Reading a minibinder's interface with an anti-sigma factor antagonist

The starting design is an 85-residue helical minibinder that lies against a mostly helical face of its target, an anti-sigma factor antagonist from Chloroflexota.

Target sequence: MEMKTRLVDKVNIIDISGRLDANTVAPVAAWLEQMTTKPGCRVLVNLSETIFVDSTGLATLVQGMKRSQQHQGEIYLCGMRRSVYMTFELTRLDKAFTIFADEEHALKAFAK

Starting design: MKEEYSIFSFESLKEFFQLFIDRLGPLKIYGLVPEDIEKEFEKVSDERLEEFMKAKSDEELKELKEKYKKKLDKLLDKVYEKLKQ

The binder's N-terminal loop reaches target T37, Q63, R67 and H71. Its first helix runs along target S55 to Q63 and across to M86, T87, L90, T91 and L93. From the second helix, binder D46 forms salt bridges with target R92 and K95, while binder F52 rests on target V62 and K66.

All structures here are computed, and every binding outcome comes from assessing those models, not from measurement. Each variant is built on the best design so far, the incumbent, and compared with it. Edited positions always belong to the binder.

What happens with F to Q at position 10 and L to M at position 24, both in the first helix?

Prediction: The variant comes out ahead and becomes the incumbent. F10 rests on target T56, A59 and T60. Q10 lies against target A59 and Q63 and hydrogen bonds to T60 and the T56 backbone, which plausibly suits this partly polar patch. M24 only grazes target L90, where L24 packs. Neither edit is tested alone.

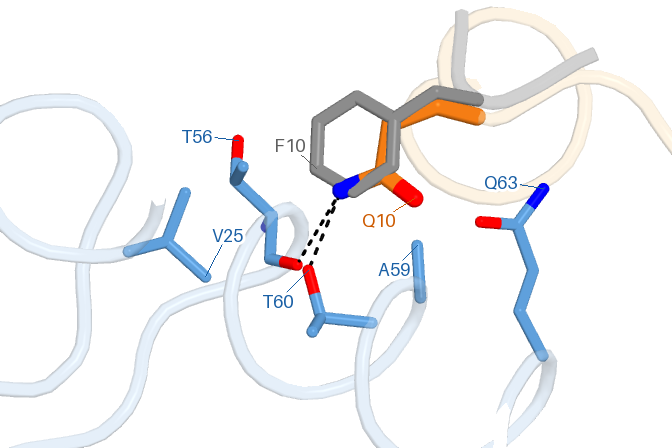
F to Q at position 10 beside target T56, A59, T60 and Q63, with the old side chain gray, the new one orange and target residues blue. Each close-up shows one of several predicted models, with close polar atoms joined by dashes; the text counts only contacts that most of the models share.

How does the design respond to E to R at position 4 and L to E at position 49?

Prediction: Binding is predicted to weaken sharply, and the model cannot place the binder reliably. In the incumbent, loop residue E4 brushes target Q70, and second-helix L49 lies against target R92 and K95. Those residues are positive, but their long hydrocarbon stems may suit leucine better than glutamate. R4 could also be responsible.

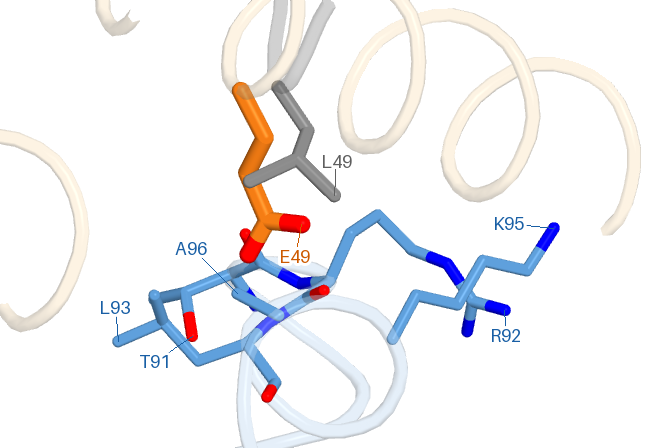
L to E at position 49, laid onto the earlier design's pose, near target R92 and K95.

What about Q to H at position 10, E to N at position 42 and E to I at position 66?

Prediction: Together they are predicted to be beneficial, and all carry forward. H10 keeps glutamine's contacts, adds a hydrogen bond to the target T60 backbone, and packs against T56 and T60. Its ring appears to combine a flat surface with polar atoms. Positions 42 and 66, in the second and third helices, make no lasting target contact, though they could contribute indirectly.

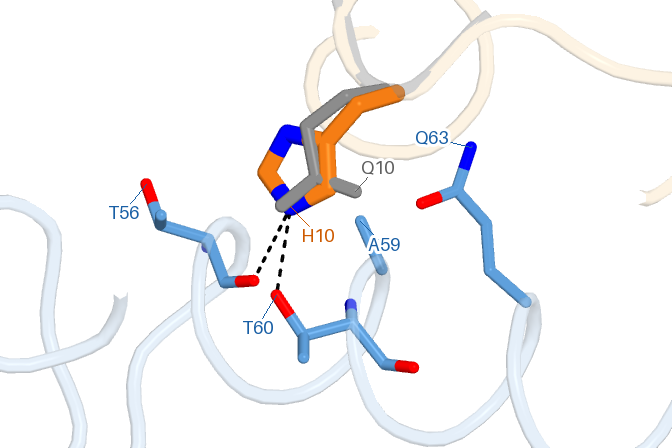
Q to H at position 10 with target T56, A59, T60 and Q63.

How does a variant fare with E to F at position 4, H to K at position 10 and R to M at position 48?

Prediction: It comes out far behind. K10 retains only packing on target Q63, and the loss of histidine's hydrogen bonds is the likeliest cause. F4 remains peripheral, as E4 is. M48 settles on target T91, which R48 only skims, and binder Q18 gains a hydrogen bond to target S55, but these gains do not compensate.

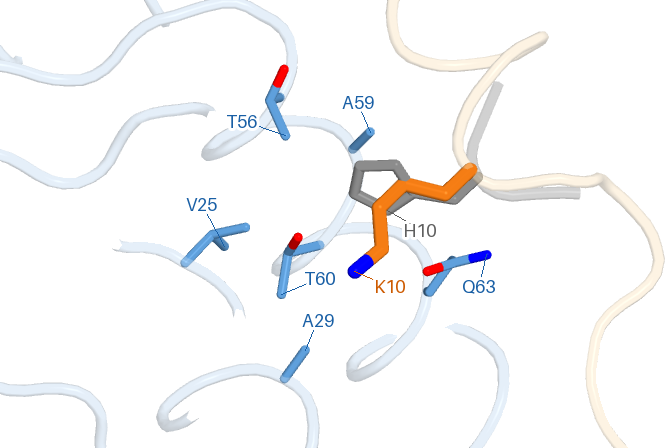
H to K at position 10 near target T56, A59, T60 and Q63.

What follows from S to K at position 6 and F to A at position 52?

Prediction: The pair is predicted to be strongly deleterious, leaving the binder's placement uncertain. Alanine removes the ring that covers target V62. Lysine replaces a serine lightly touching target Q63 and Q70, bringing positive charge near target K66. Either could hurt.

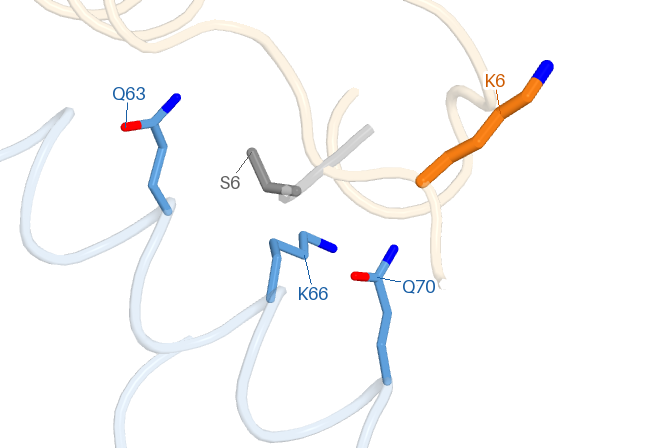
S to K at position 6, laid onto the earlier design's pose, near target Q63, K66 and Q70.

What do F to E at position 17 and I to L at position 29 do?

Prediction: They are predicted to weaken binding greatly, and no reliable arrangement emerges. F17 sits among target L58, A59, V62, T91 and L93, a largely nonpolar pocket where burying a charge should be costly. I29 packs against target M86, so its more conservative replacement may matter too.

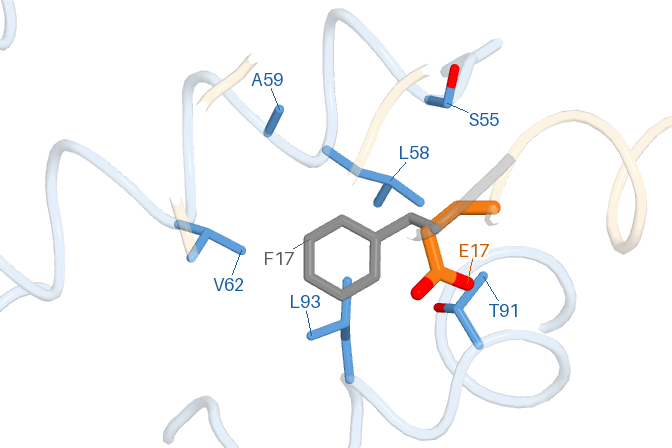
F to E at position 17 with target L58, A59, V62, T91 and L93.

Where do E to K at position 4, Q to E at position 18 and L to M at position 49 leave the design?

Prediction: This variant comes out behind. K4 loses the faint contacts of E4. E18 hydrogen bonds to target S55, where Q18 packs. M49 keeps target R92 but exchanges K95 for L93. No single cause stands out, and a new hydrogen bond evidently does not guarantee a gain.

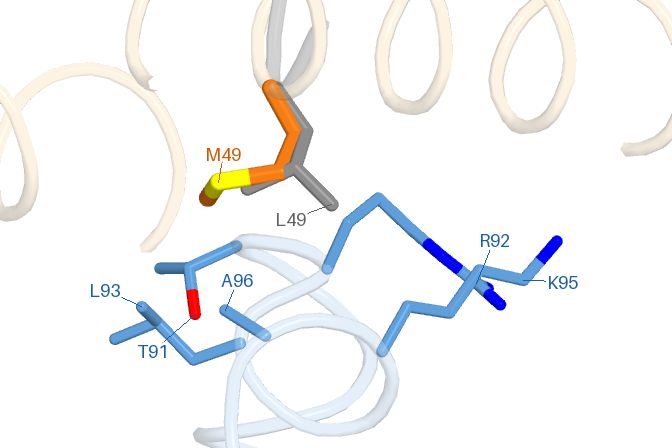
L to M at position 49 near target R92, L93 and K95.

What is the effect of S to N at position 6 and Q to A at position 18?

Prediction: They are predicted to strengthen binding, giving a new incumbent. N6 brushes target K66 and Q70 instead of Q63 and Q70, and A18 has less contact with target S55 than Q18. The contacts do not explain the gain, although alanine's preference for helices might help.

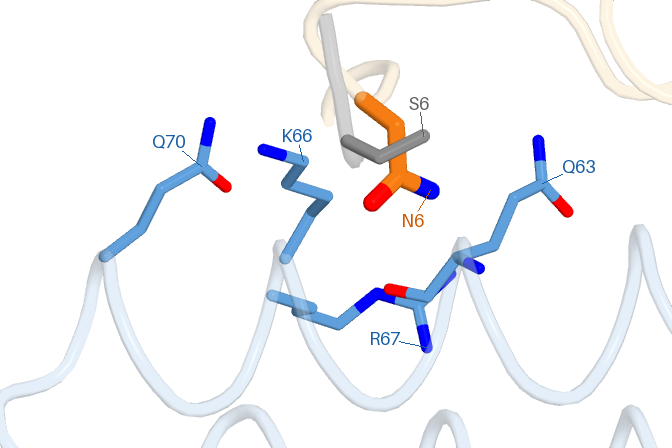
S to N at position 6 near target Q63, K66, R67 and Q70.

How do S to A at position 9 and H to Q at position 10 compare?

Prediction: The variant falls behind. Loop position 9 barely reaches target Q63 either way. Q10 keeps target A59 and a hydrogen bond to T60, but loses the T56 backbone bond and the packing on T56, T60 and Q63. That points to position 10.

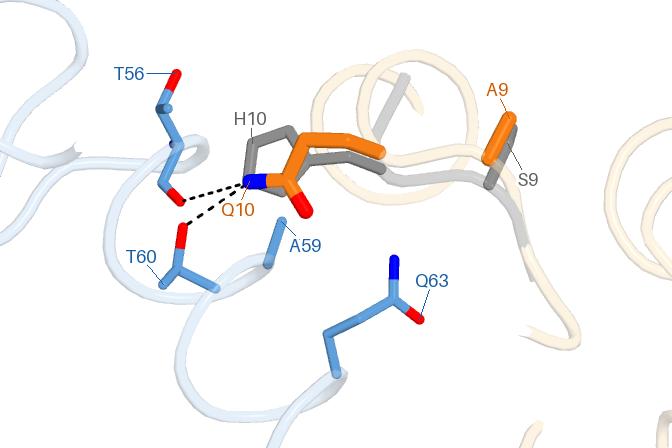
H to Q at position 10 and S to A at position 9, with target T56, A59, T60 and Q63.

What comes of F to M at position 17 and F to L at position 20?

Prediction: Binding is predicted to weaken severely, with no dependable model of the complex. Both replacements are hydrophobic, but the first helix loses the ring in the pocket around target V62 and L93, along with a ring that grazes target L90. Shape and bulk may matter beyond hydrophobicity.

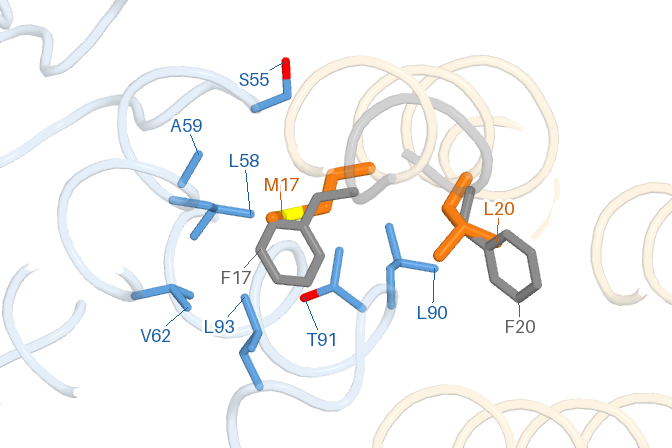
F to M at position 17 and F to L at position 20, near target L58, V62, L90, T91 and L93.

What about K to G at position 14 and F to Y at position 20?

Prediction: The combination comes out far behind. K14 lies against target S55 and T56, whereas G14 offers only a backbone hydrogen bond to S55, which binder F17 now also touches. Glycine removes packing and may loosen the helix. Y20, like F20, scarcely meets target L90.

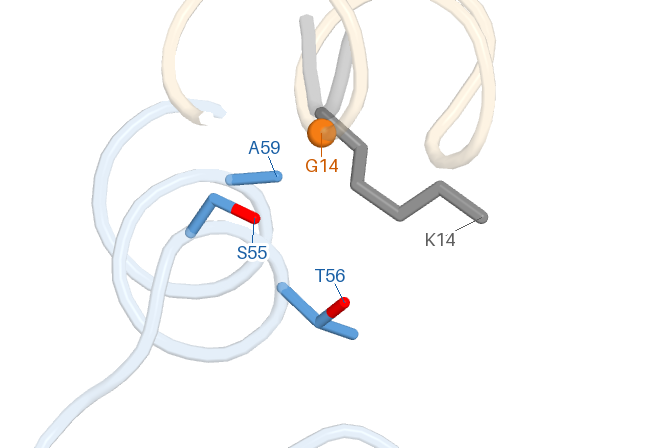
K to G at position 14 beside target S55, T56 and A59.

How does the design take A to H at position 18 and D to Y at position 46?

Prediction: These edits are predicted to be highly deleterious, and the binder's position becomes unclear. Uncharged tyrosine cannot reproduce the salt bridges from D46 to target R92 and K95. Histidine also adds bulk beside target S55, so the blame may be shared.

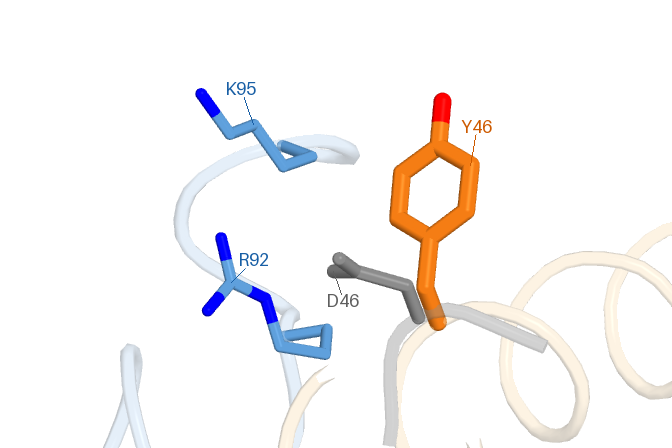
D to Y at position 46 with target R92 and K95.

What happens with I to Y at position 7, L to I at position 13 and S to Y at position 45?

Prediction: The variant ends up far behind, without a trustworthy pose. In the incumbent, I7 grazes target Q70, L13 fits against target A59, V62 and Q63, and S45 touches target R92. The tyrosines might crowd their sites, and isoleucine's branch near the backbone might spoil the fit at position 13.

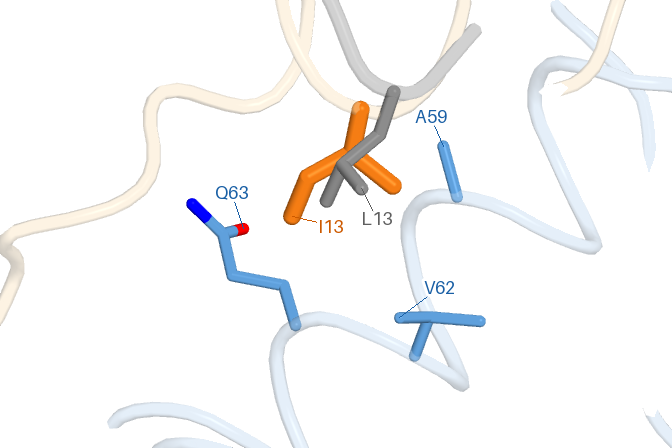
L to I at position 13 with target A59, V62 and Q63.

What results from H to Y at position 10 and F to M at position 17?

Prediction: They are predicted to weaken binding. Y10 still packs on target T60 and Q63, but hydrogen bonds to E33 and R67 instead of T56 and T60. M17 keeps target V62, T91 and L93, trading L58 and A59 for S55. Binder Y5 gains packing on target T37, R67 and H71, apparently too little to offset these shifts.

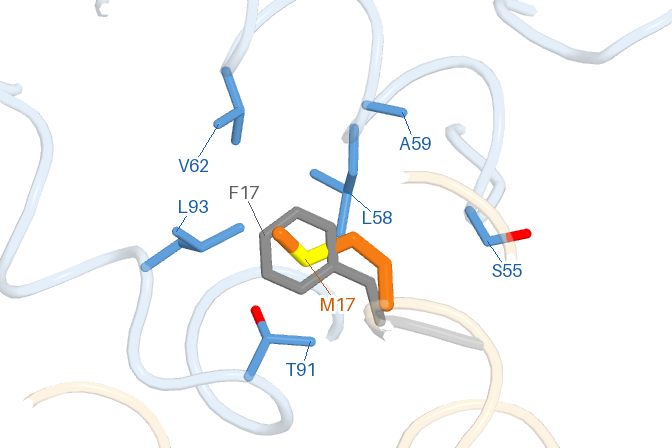
F to M at position 17 near target S55, L58, A59, V62, T91 and L93.

What do V to L at position 44 and L to I at position 64 bring?

Prediction: The variant comes out ahead and takes over as incumbent. Neither position, in the second and third helices, contacts the target consistently before or after. Elsewhere, binder Y5 gains packing on target H71, binder N6 hydrogen bonds to target R67, and binder S45 bonds to the target L90 backbone. Altered packing within the binder may position these residues better.

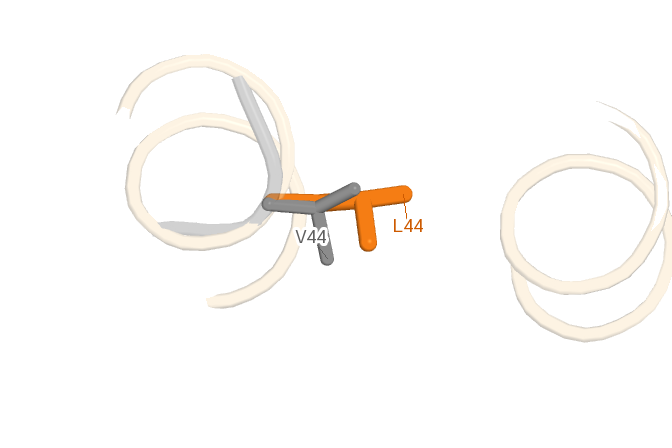
V to L at position 44, with no target residue close enough to be drawn.

How does the design fare with H to Q at position 10 and F to L at position 20?

Prediction: The pair is predicted to be deleterious. Q10 keeps target A59 and hydrogen bonds to T60 and the T56 backbone, but loses the T60 backbone bond and histidine's broader packing, again suggesting that histidine fits better. L20 only skims target L90 and T91. Binder M24 gains packing on target L90, while binder I29 loses target M86.

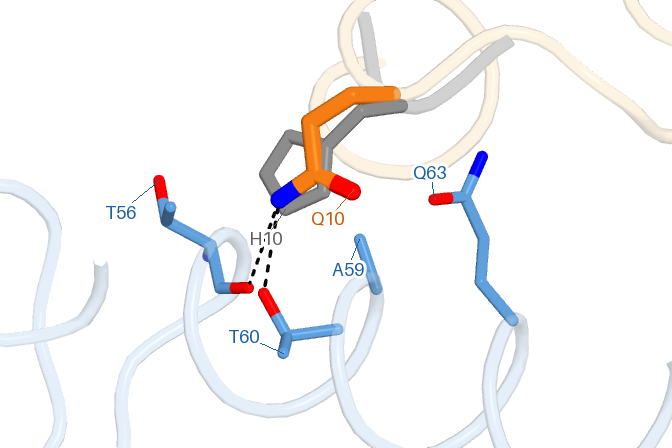
H to Q at position 10 with target T56, A59, T60 and Q63.

The best design overall is the variant that introduces L44 and I64, and it also carries N6, H10, A18, M24, N42 and I66. It comes out far ahead of the starting design in the prediction, with a confidently modelled interface.

Final design: MKEEYNIFSHESLKEFFALFIDRMGPLKIYGLVPEDIEKEFNKLSDERLEEFMKAKSDEELKEIKIKYKKKLDKLLDKVYEKLKQ

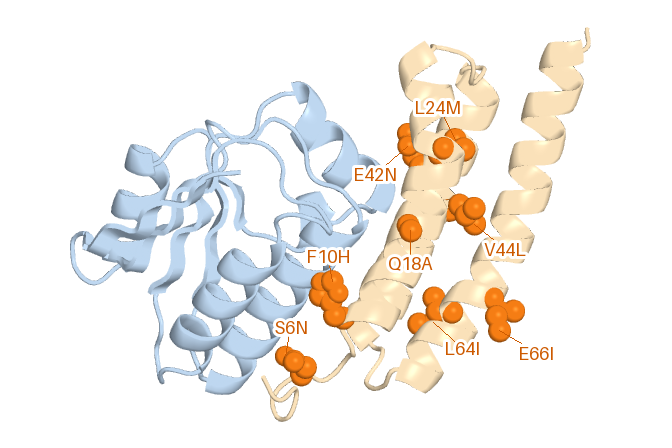
The whole final complex, with the target pale blue, the binder pale orange and side chains that differ from the start as orange spheres.

Because the edits come in groups, the lessons for single positions are inferences. The predictions favor histidine at binder position 10, packing and hydrogen bonding at target T56 and T60, and phenylalanine at 17, filling the pocket of target L58, V62, T91 and L93. They favor keeping binder L13 and F52 on target V62, and binder K14 against target S55 and T56. Beside target R92 and K95, they favor an acidic residue at binder position 46 and leucine at 49. Small or neutral polar residues appear to suit the edges, with A18, N6 and S45 in the best design, and conservative edits away from the interface may also help.

The predictions argue against a charge in the nonpolar pocket, lysine at binder position 6 or 10, glycine at 14, losing the ring at 17 or 52, and bulky replacements at 45 or 46.